Biochemist: The target is a bacterial BFN domain-containing protein, with this sequence: MLRMTIEGVGFDHLRQTVVVLKDWEGTKLLPIWIGPAEARAIQIELEGARPARPMSHDLLLSVVTAASGRVTRVVINDLQDATFFATIDIDTPQGTRHIDARPSDAIAVAARAKCPVFIDGGALDALIDADEIGGLPASESGQNSDGADDEETARFKRLLGDE

The starting minibinder is: RRIRPEDPLGRVAEALRRGRARFEREGGRIVARVGDEVIIYIFYDSEEDAPSLEEARELAEEFVERLFR

Modelled complex:
């Protein structure tokens, strides 16, 4: 298993909402496309905001606690046909339970329970490289405005040729 | 509707509104940062789909408004 932190939320060029996990070493990201309501629930907890009323995931955790359970971890353990699968692991008086969950709900619960998040199994195949510096990935050649501008400028000059 | 500062996600909306977020290209994506913290990720499939940094700022503002409407 690879331990992850909940890095934040975002979107893609098609305006679809994503949650981003990052490994503890900070070298890998796992983007997971989710619904906007679930992204909101995650982001509210990441900011430390406290809504006046419990949200659905706050209520869920309260119910687990009222039943003498404790959320111990979340595992995103598979990717099949572009769908991620997750479990919420709960200790109860009757033993450990593994609850099937959407990754978005599992992550929202993990943020609130302050429990570890792991990825395993087929989900490991969806990891992408993170930039380890605090700004752009910025090989200076890849990041610098000269690189992007130079490429565009060079393309433009080729189109014009020597007239 | 605009997101007000007292809304649960007012911190991100506030940072965008006040221009405190830097938008930077990073490893085939765009990030919005406040200090060292990434507050928004923007993914695209290819450079042809990549927004400019100015467009990314506008899209991020739209995203936050849509998310918290």
């Amino acid at each position: 298993m690879l331990r992850m932190t909940i890095e934040g939320v975002g979107f893609d060029h098609l305006r679809q909402t994503v949650v981003v996990l990052k490994d503890w070493e900070g070298t890998k990201l796992l983007p997971i496309w989710i619904g906007p309501a679930e992204a909101r629930a995650i982001q509210i907890e990441l900011e430390g905001a406290r809504p006046a009323r419990p949200m659905s995931h706050d209520l869920l955790l309260s119910v687990v606690t009222a039943a003498s359970g404790r959320v111990t971890r979340v595992v995103i353990n598979d990717l099949q046909d572009a769908t991620f699968f997750a479990t919420i692991d709960i200790d109860t008086p009757q033993g450990t339970r593994h609850i099937d969950a959407r990754p978005s709900d599992a992550i929202a619960v993990a943020a609130r329970a302050k429990c570890p998040v792991f990825i395993d199994g087929g989900a490991l195949d969806a990891l992408i490289d993170a930039d380890e510096i605090g700004g752009l990935p910025a090989s200076e050649s890849g990041q610098n405005s000269d690189g992007a501008d130079d490429e565009e400028t060079a393309r433009f000059k080729r189109l014009l040729g020597d007239e | 509707r605009r997101i007000r500062p007292e809304d649960p996600l007012g911190r991100v909306a506030e940072a965008l509104r006040r221009g405190r977020a830097r938008f930077e290209r990073e490893g085939g994506r765009i990030v919005a940062r406040v200090g060292d913290e990434v507050i928004i990720y923007i993914f695209y499939d290819s450079e042809e789909d990549a927004p400019s940094l100015e467009e990314a700022r506008e899209l991020a503002e739209e995203f936050v408004e849509r998310l918290f409407r």

Structural biologist: Every structure and binding effect here, however believable, is computed rather than measured.

Biochemist: What happens in the first trial, with R29L, D45E and R66H?

Structural biologist: Predicted affinity falls sharply. In the binder's second strand, Arg29 hydrogen-bonds to the backbone of target Asp129; leucine cannot, and rests on target Ile133 instead. Loop residue Glu45 only grazes target His13, and His66, in the second helix, loses arginine's hydrogen bond to the target's Arg15 backbone. The starting design remains the parent.

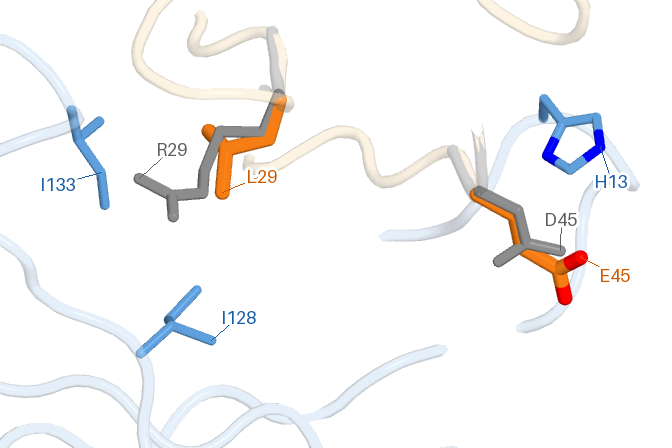
R29L and D45E near target His13, Ile128 and Ile133, with the old binder overlaid on the new pose, old side chains gray, new ones orange and target residues blue. The close-ups each come from a single predicted structure, whose polar contacts are dashed; the description keeps to bonds found in a majority of the models.

Biochemist: And E24A, I40L and E62M?

Structural biologist: They rank far worse. Binder position 24, in the first strand, makes no lasting contact either way, and Leu40, in the third, keeps target Phe11 while adding Gly10. Neutral Met62, however, gives up the second helix's salt bridge to target Arg15, a plausible cost.

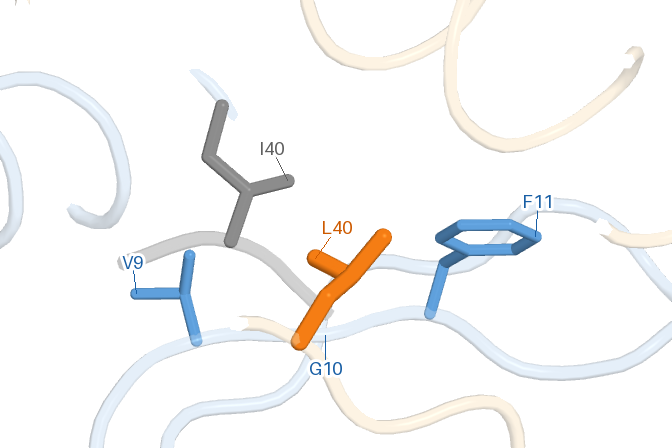
I40L beside target Val9, Gly10 and Phe11.

Biochemist: How do I42V and F43L fare?

Structural biologist: Computed binding goes down steeply, and no reliable pose emerges. Both sit in the binder's third strand. In the parent, Ile42 leans on target Phe11, while Phe43 pairs its backbone with target Phe11 and His13 and lays its ring against Asp12, Val18, Val20 and Pro31. Smaller side chains may underfill these sites.

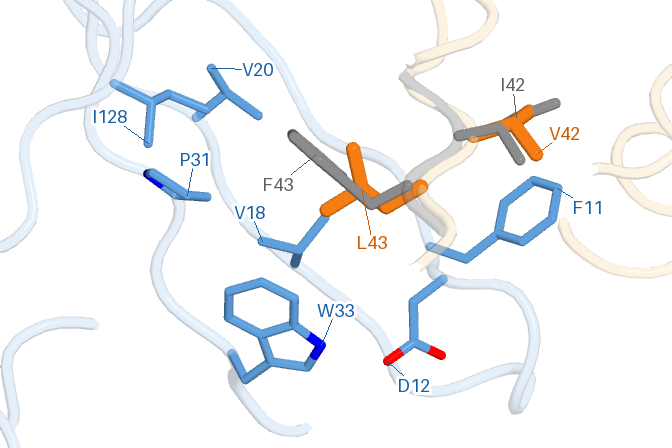
F43L and I42V on the parent's pose, near target Phe11, Val18, Val20 and Pro31.

Biochemist: What about L59I with L67E?

Structural biologist: The pair is predicted to be very harmful, leaving the placement uncertain. On the parent's second helix, Leu59 touches target Phe11, and Leu67 meets the target's helix at Pro36, Ala39 and Arg40. Isoleucine suits helices less well, and glutamate brings charge to a largely nonpolar contact; either could matter.

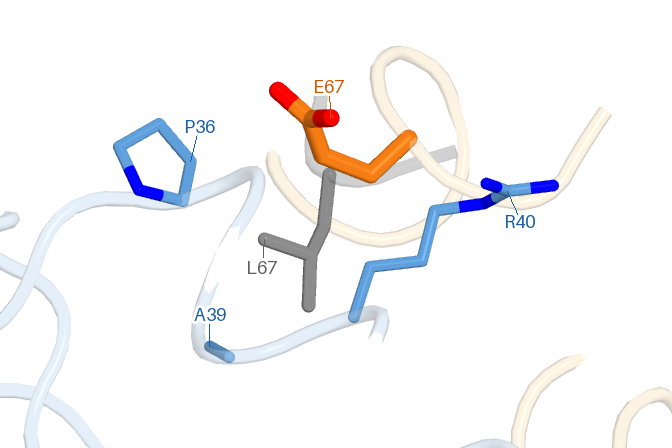
L67E with target Pro36, Ala39 and Arg40.

Biochemist: And G27V with L67D?

Structural biologist: This variant ranks worse. Binder loop position 27 has no stable contact before or after. Asp67 makes a backbone hydrogen bond with target Arg40 but loses leucine's packing, and binder Phe68 settling on target Ala39 apparently does not compensate.

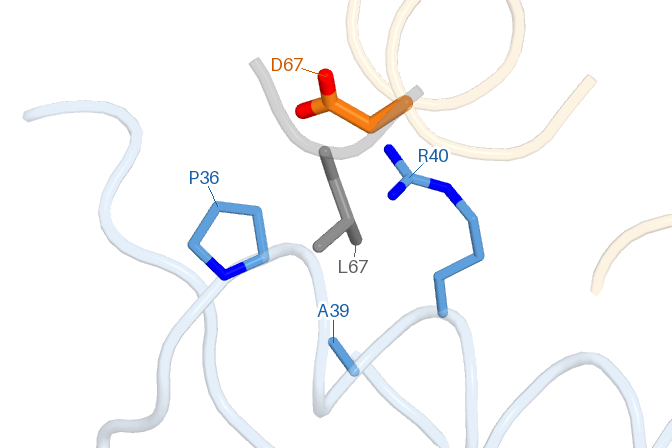
L67D with target Pro36, Ala39 and Arg40.

Biochemist: What comes of R29L, V38N and F43Y?

Structural biologist: They are predicted to impair binding. Binder Leu29 exchanges a hydrogen bond for packing on target Val20 and Leu29, while third-strand position 38 still just brushes target Glu7. Tyr43 keeps target Pro31 but leaves Val18 and Val20 for Trp33 and Ile128, losing its backbone pairing with His13. Its hydroxyl may fit the original hydrophobic site poorly.

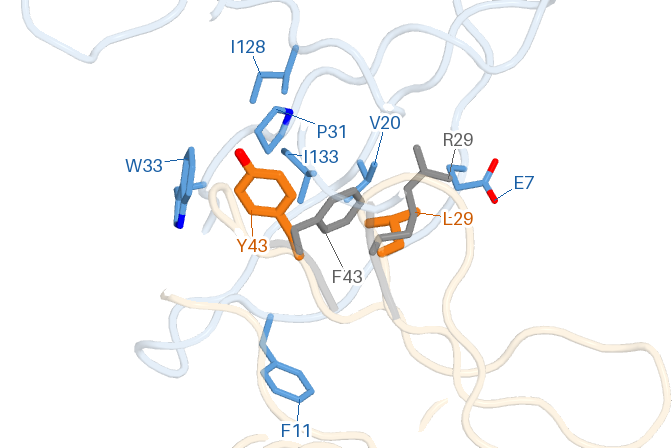
F43Y and R29L, with the old binder overlaid, near target Val20, Pro31, Trp33 and Ile128.

Biochemist: Next, L9S, Y41E and F68L?

Structural biologist: Predicted affinity drops a long way, with no dependable pose. The parent's loop residue Leu9 touches target Ile44, and Phe68, on the second helix, skims target Arg40. Third-strand Tyr41 hydrogen-bonds to target Glu7, covers Val20 and Leu29, and pairs its backbone with Val9 and Phe11. Glutamate there would remove the ring and might repel that Glu7.

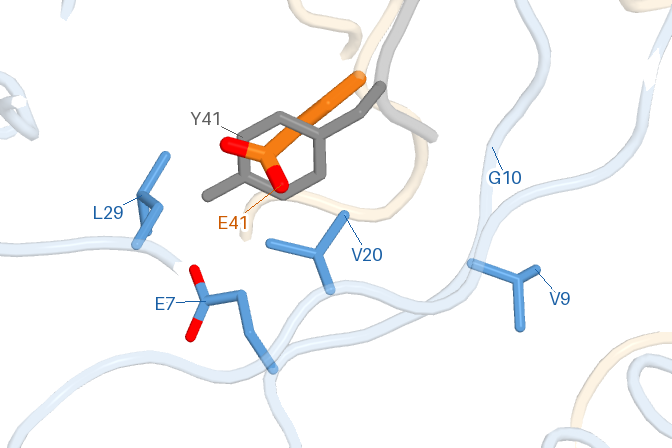
Y41E on the parent's pose, near target Glu7, Val20 and Leu29.

Biochemist: How about I40L, Y41M and E62Y?

Structural biologist: These rank much worse, and the binder cannot be placed with confidence. Its Met41 is hydrophobic but lacks the ring and hydroxyl that meet target Glu7, and Tyr62 cannot form the salt bridge to target Arg15. Leu40 also reshapes a contact with target Phe11, so no single cause stands out.

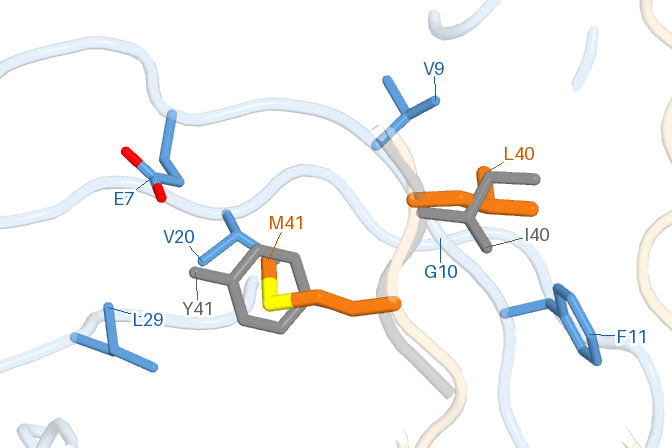
Y41M and I40L on the parent's pose, near target Glu7, Phe11, Val20 and Leu29.

Biochemist: What do I40V, F63M and F68L do?

Structural biologist: Computed binding goes down. Phe63, on the binder's second helix, spans target Val9, Gly10, Phe11 and Thr17; methionine keeps only Phe11 and adds Arg15. Binder Val40 retains its contact, while Leu68 has no steady one. Binder residues 42, 59 and 60 leave target Phe11 as 64 and 67 move in, suggesting that the flat ring helps seat the helix.

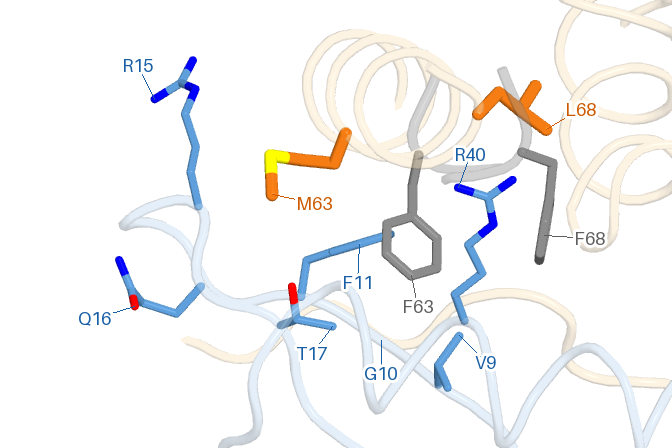
F63M and F68L near target Val9, Gly10, Phe11, Thr17 and Arg40.

Biochemist: And E26R, R33T and L67W?

Structural biologist: They are predicted to impair binding severely. First-strand Arg26 removes a like-charge pairing with target Asp131, and second-strand position 33 makes no sustained contact. Trp67 has a backbone hydrogen bond with target Arg40 but none of leucine's packing, and binder Phe63 slips off target Val9 and Gly10. Tryptophan may be too bulky here.

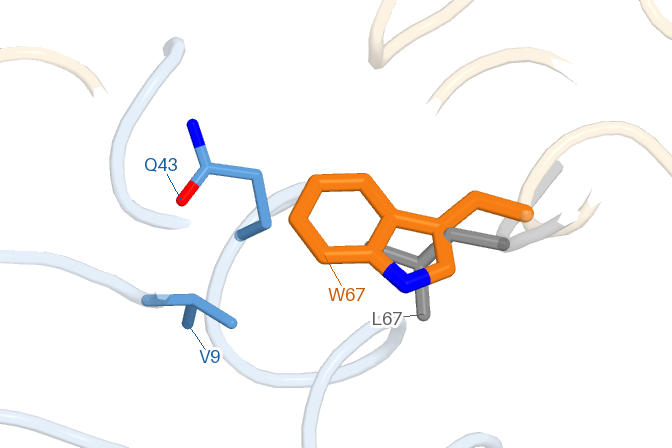
L67W, with the old binder overlaid, near target Val9 and Gln43.

Biochemist: What about R25L with Y44H?

Structural biologist: The pair ranks far worse. First-strand position 25 has no steady contact in either form. Binder Tyr44, just past the third strand, rests on target His13, which histidine hardly reaches, and binder Ala60 loses target Phe11. These changes seem modest for so large an effect.

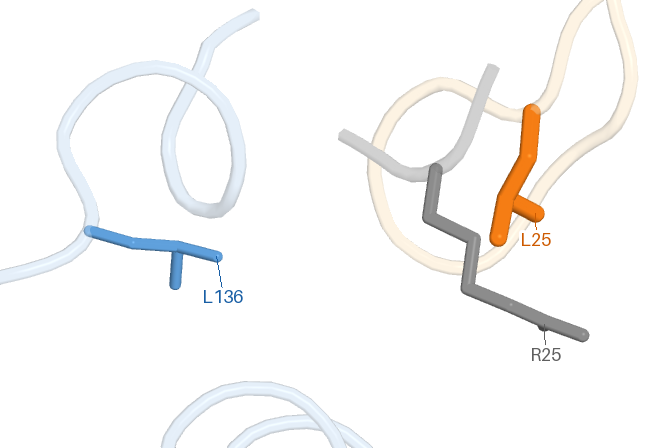
R25L near target Leu136.

Biochemist: How do E24A, E26A and I39M turn out?

Structural biologist: Predicted affinity falls. Binder Ala24 and Ala26 gain packing on target Leu136 and Ile133, and the like charge near target Asp131 disappears. Third-strand position 39 still only grazes target Val9. The shifted pose costs binder Arg11 its contact with target Glu47, but the contacts do not clearly explain the result.

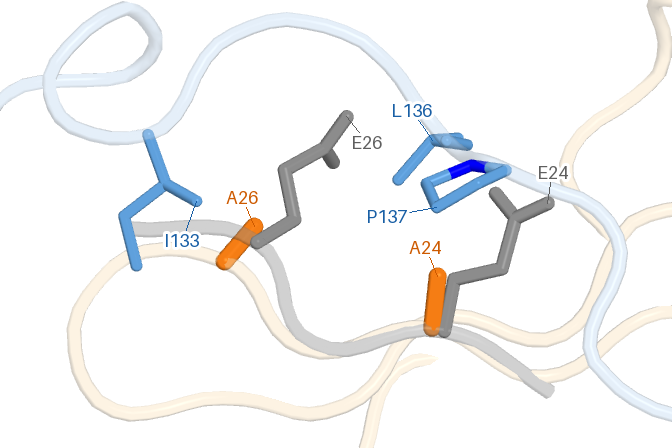
E26A and E24A, with the old binder overlaid, near target Ile133, Leu136 and Pro137.

Biochemist: And L9N, R25W and I42F?

Structural biologist: Together they are predicted to be very harmful, and no trustworthy pose results. Polar Asn9 replaces the binder's hydrophobic contact with target Ile44, and Phe42 might crowd target Phe11. Binder position 25 has no regular contact in the parent, so tryptophan's role is unclear.

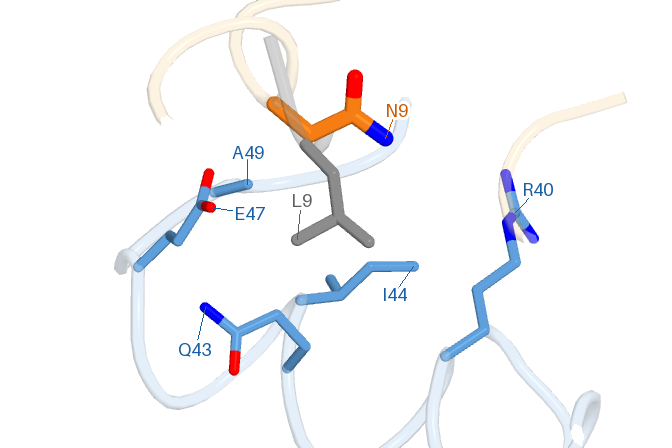
L9N on the parent's pose, near target Gln43, Ile44 and Glu47.

Biochemist: What happens with D7E, E24L and F68Y?

Structural biologist: Predicted affinity rises, and this becomes the parent. The binder's loop residue Glu7 and strand residue Leu24 make no lasting contacts. Where Phe68 only skims target Arg40, Tyr68 lies against target Gln43 and Glu47 and hydrogen-bonds to both. A ring with a hydroxyl suits that polar helix face and is the likeliest explanation, though it is not tested alone.

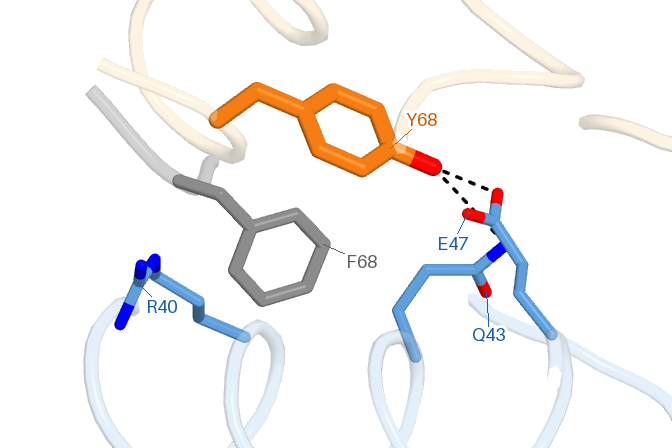
F68Y with target Arg40, Gln43 and Glu47.

Biochemist: What about F43W, L53F and L67Q?

Structural biologist: Computed binding goes far down, without a credible pose. Binder Trp43 may overfill the site by target Val18, Val20 and Pro31. Polar Gln67 replaces a leucine that now touches target Ala39, Arg40 and Gln43. Binder position 53, in the second helix, makes no steady contact in the parent.

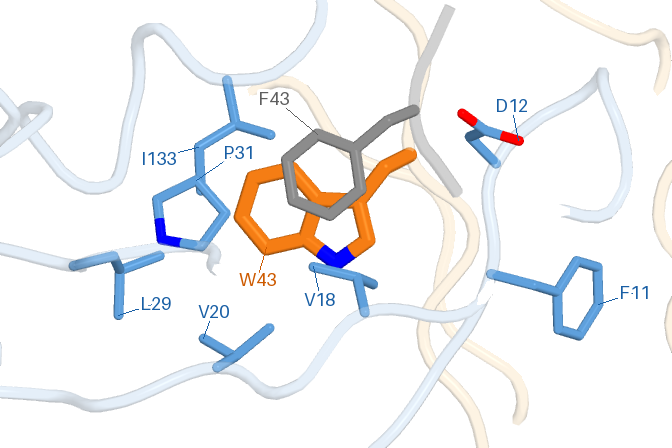
F43W near target Phe11, Val18, Val20 and Pro31.

Biochemist: And P8F, Y41S and F43R?

Structural biologist: They rank much worse, and the pose is unresolved. The parent's loop residue Pro8 merely brushes target Glu47. More probably important, the third strand loses both rings covering target Val20: Ser41 is small, and Arg43 brings charge to a hydrophobic patch.

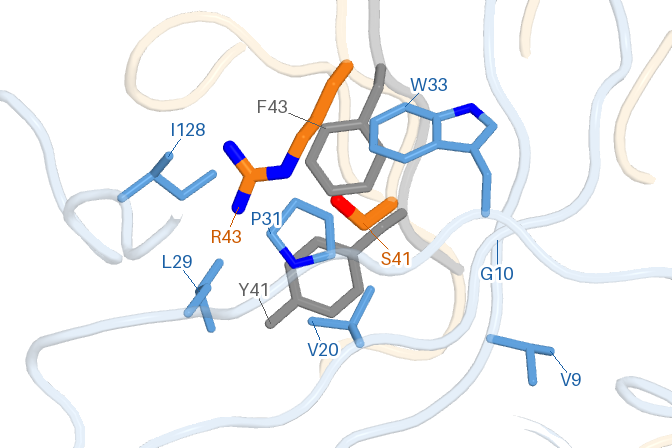
F43R and Y41S on the parent's pose, near target Val20, Leu29 and Pro31.

Biochemist: How does P8F fare with L67F?

Structural biologist: That combination is predicted to impair binding greatly. Binder Phe8 gains packing on target Glu47 and Ala49, and Phe67 adds target Val9 to leucine's contacts. Yet the pose moves, and binder Tyr68 loses its packing on target Gln43 and Glu47 and its hydrogen bond to Gln43. The added bulk may displace a more valuable interaction.

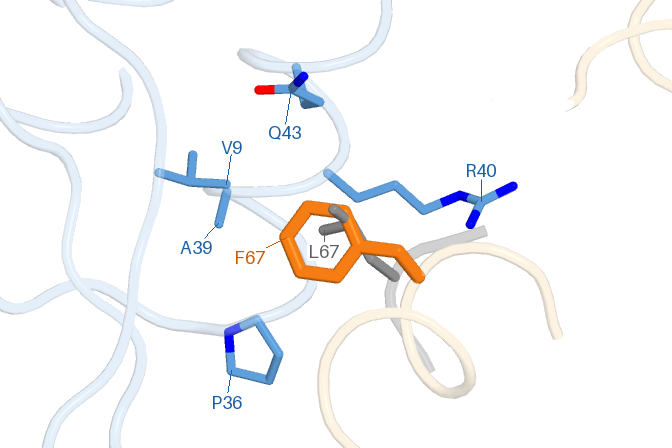
L67F with target Val9, Ala39, Arg40 and Gln43.

Biochemist: What about L59M and R69F?

Structural biologist: They are predicted to improve binding, and both are kept. Binder Met59 holds on to target Phe11 and also reaches His13 and Arg15, plausibly because it is longer and more flexible than leucine. Phe69, at the binder's tip, only grazes target Arg40, where arginine has no steady contact. Their separate contributions are unknown.

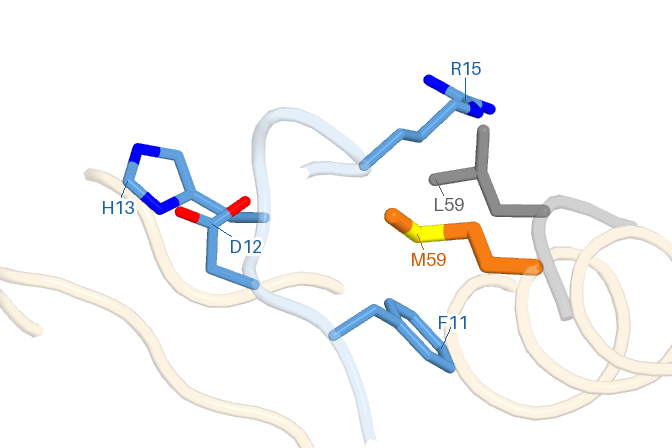
L59M with target Phe11, Asp12, His13 and Arg15.

Biochemist: Which design comes out best overall?

Structural biologist: That one, carrying D7E, E24L, L59M, F68Y and R69F. It ranks far better than the start, with a confidently modelled interface. Its sequence is: RRIRPEEPLGRVAEALRRGRARFLREGGRIVARVGDEVIIYIFYDSEEDAPSLEEAREMAEEFVERLYF

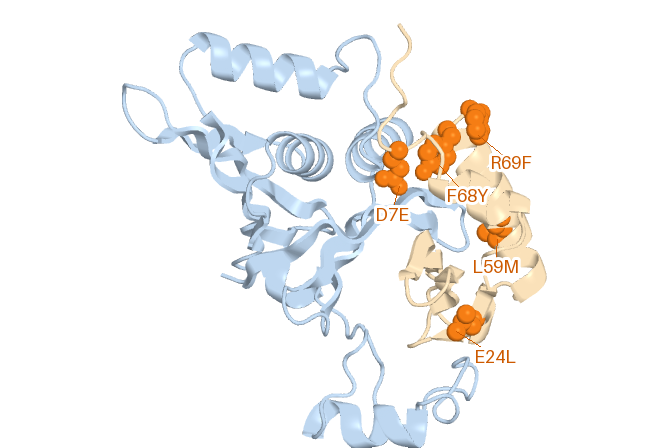
The final complex, with the target pale blue, the binder pale orange and side chains that differ from the start as orange spheres.

Biochemist: So what does this target want from a binder?

Structural biologist: The predictions favor a strand that pairs with the target's backbone at Phe11 and His13. It carries Tyr41, for target Glu7, Val20 and Leu29, and Phe43, for the hydrophobic patch at target Val18, Val20 and Pro31. The binder's Ile40, Ile42, Met59, Ala60 and Phe63 surround target Phe11, while its Tyr44 rests on target His13.

They also favor polar partners at the edges: binder Arg29 for the backbone at target Asp129, an acid at 62 for target Arg15, and tyrosine at 68 for target Gln43 and Glu47. Binder position 67 appears to need a medium-sized hydrophobic side chain such as leucine.

Since the substitutions come in groups, these preferences are inferences. On that basis, avoid replacing the rings at binder positions 41, 43 and 63, neutralizing 62, or making 67 charged, polar or bulky, and be wary of new contacts that displace existing ones.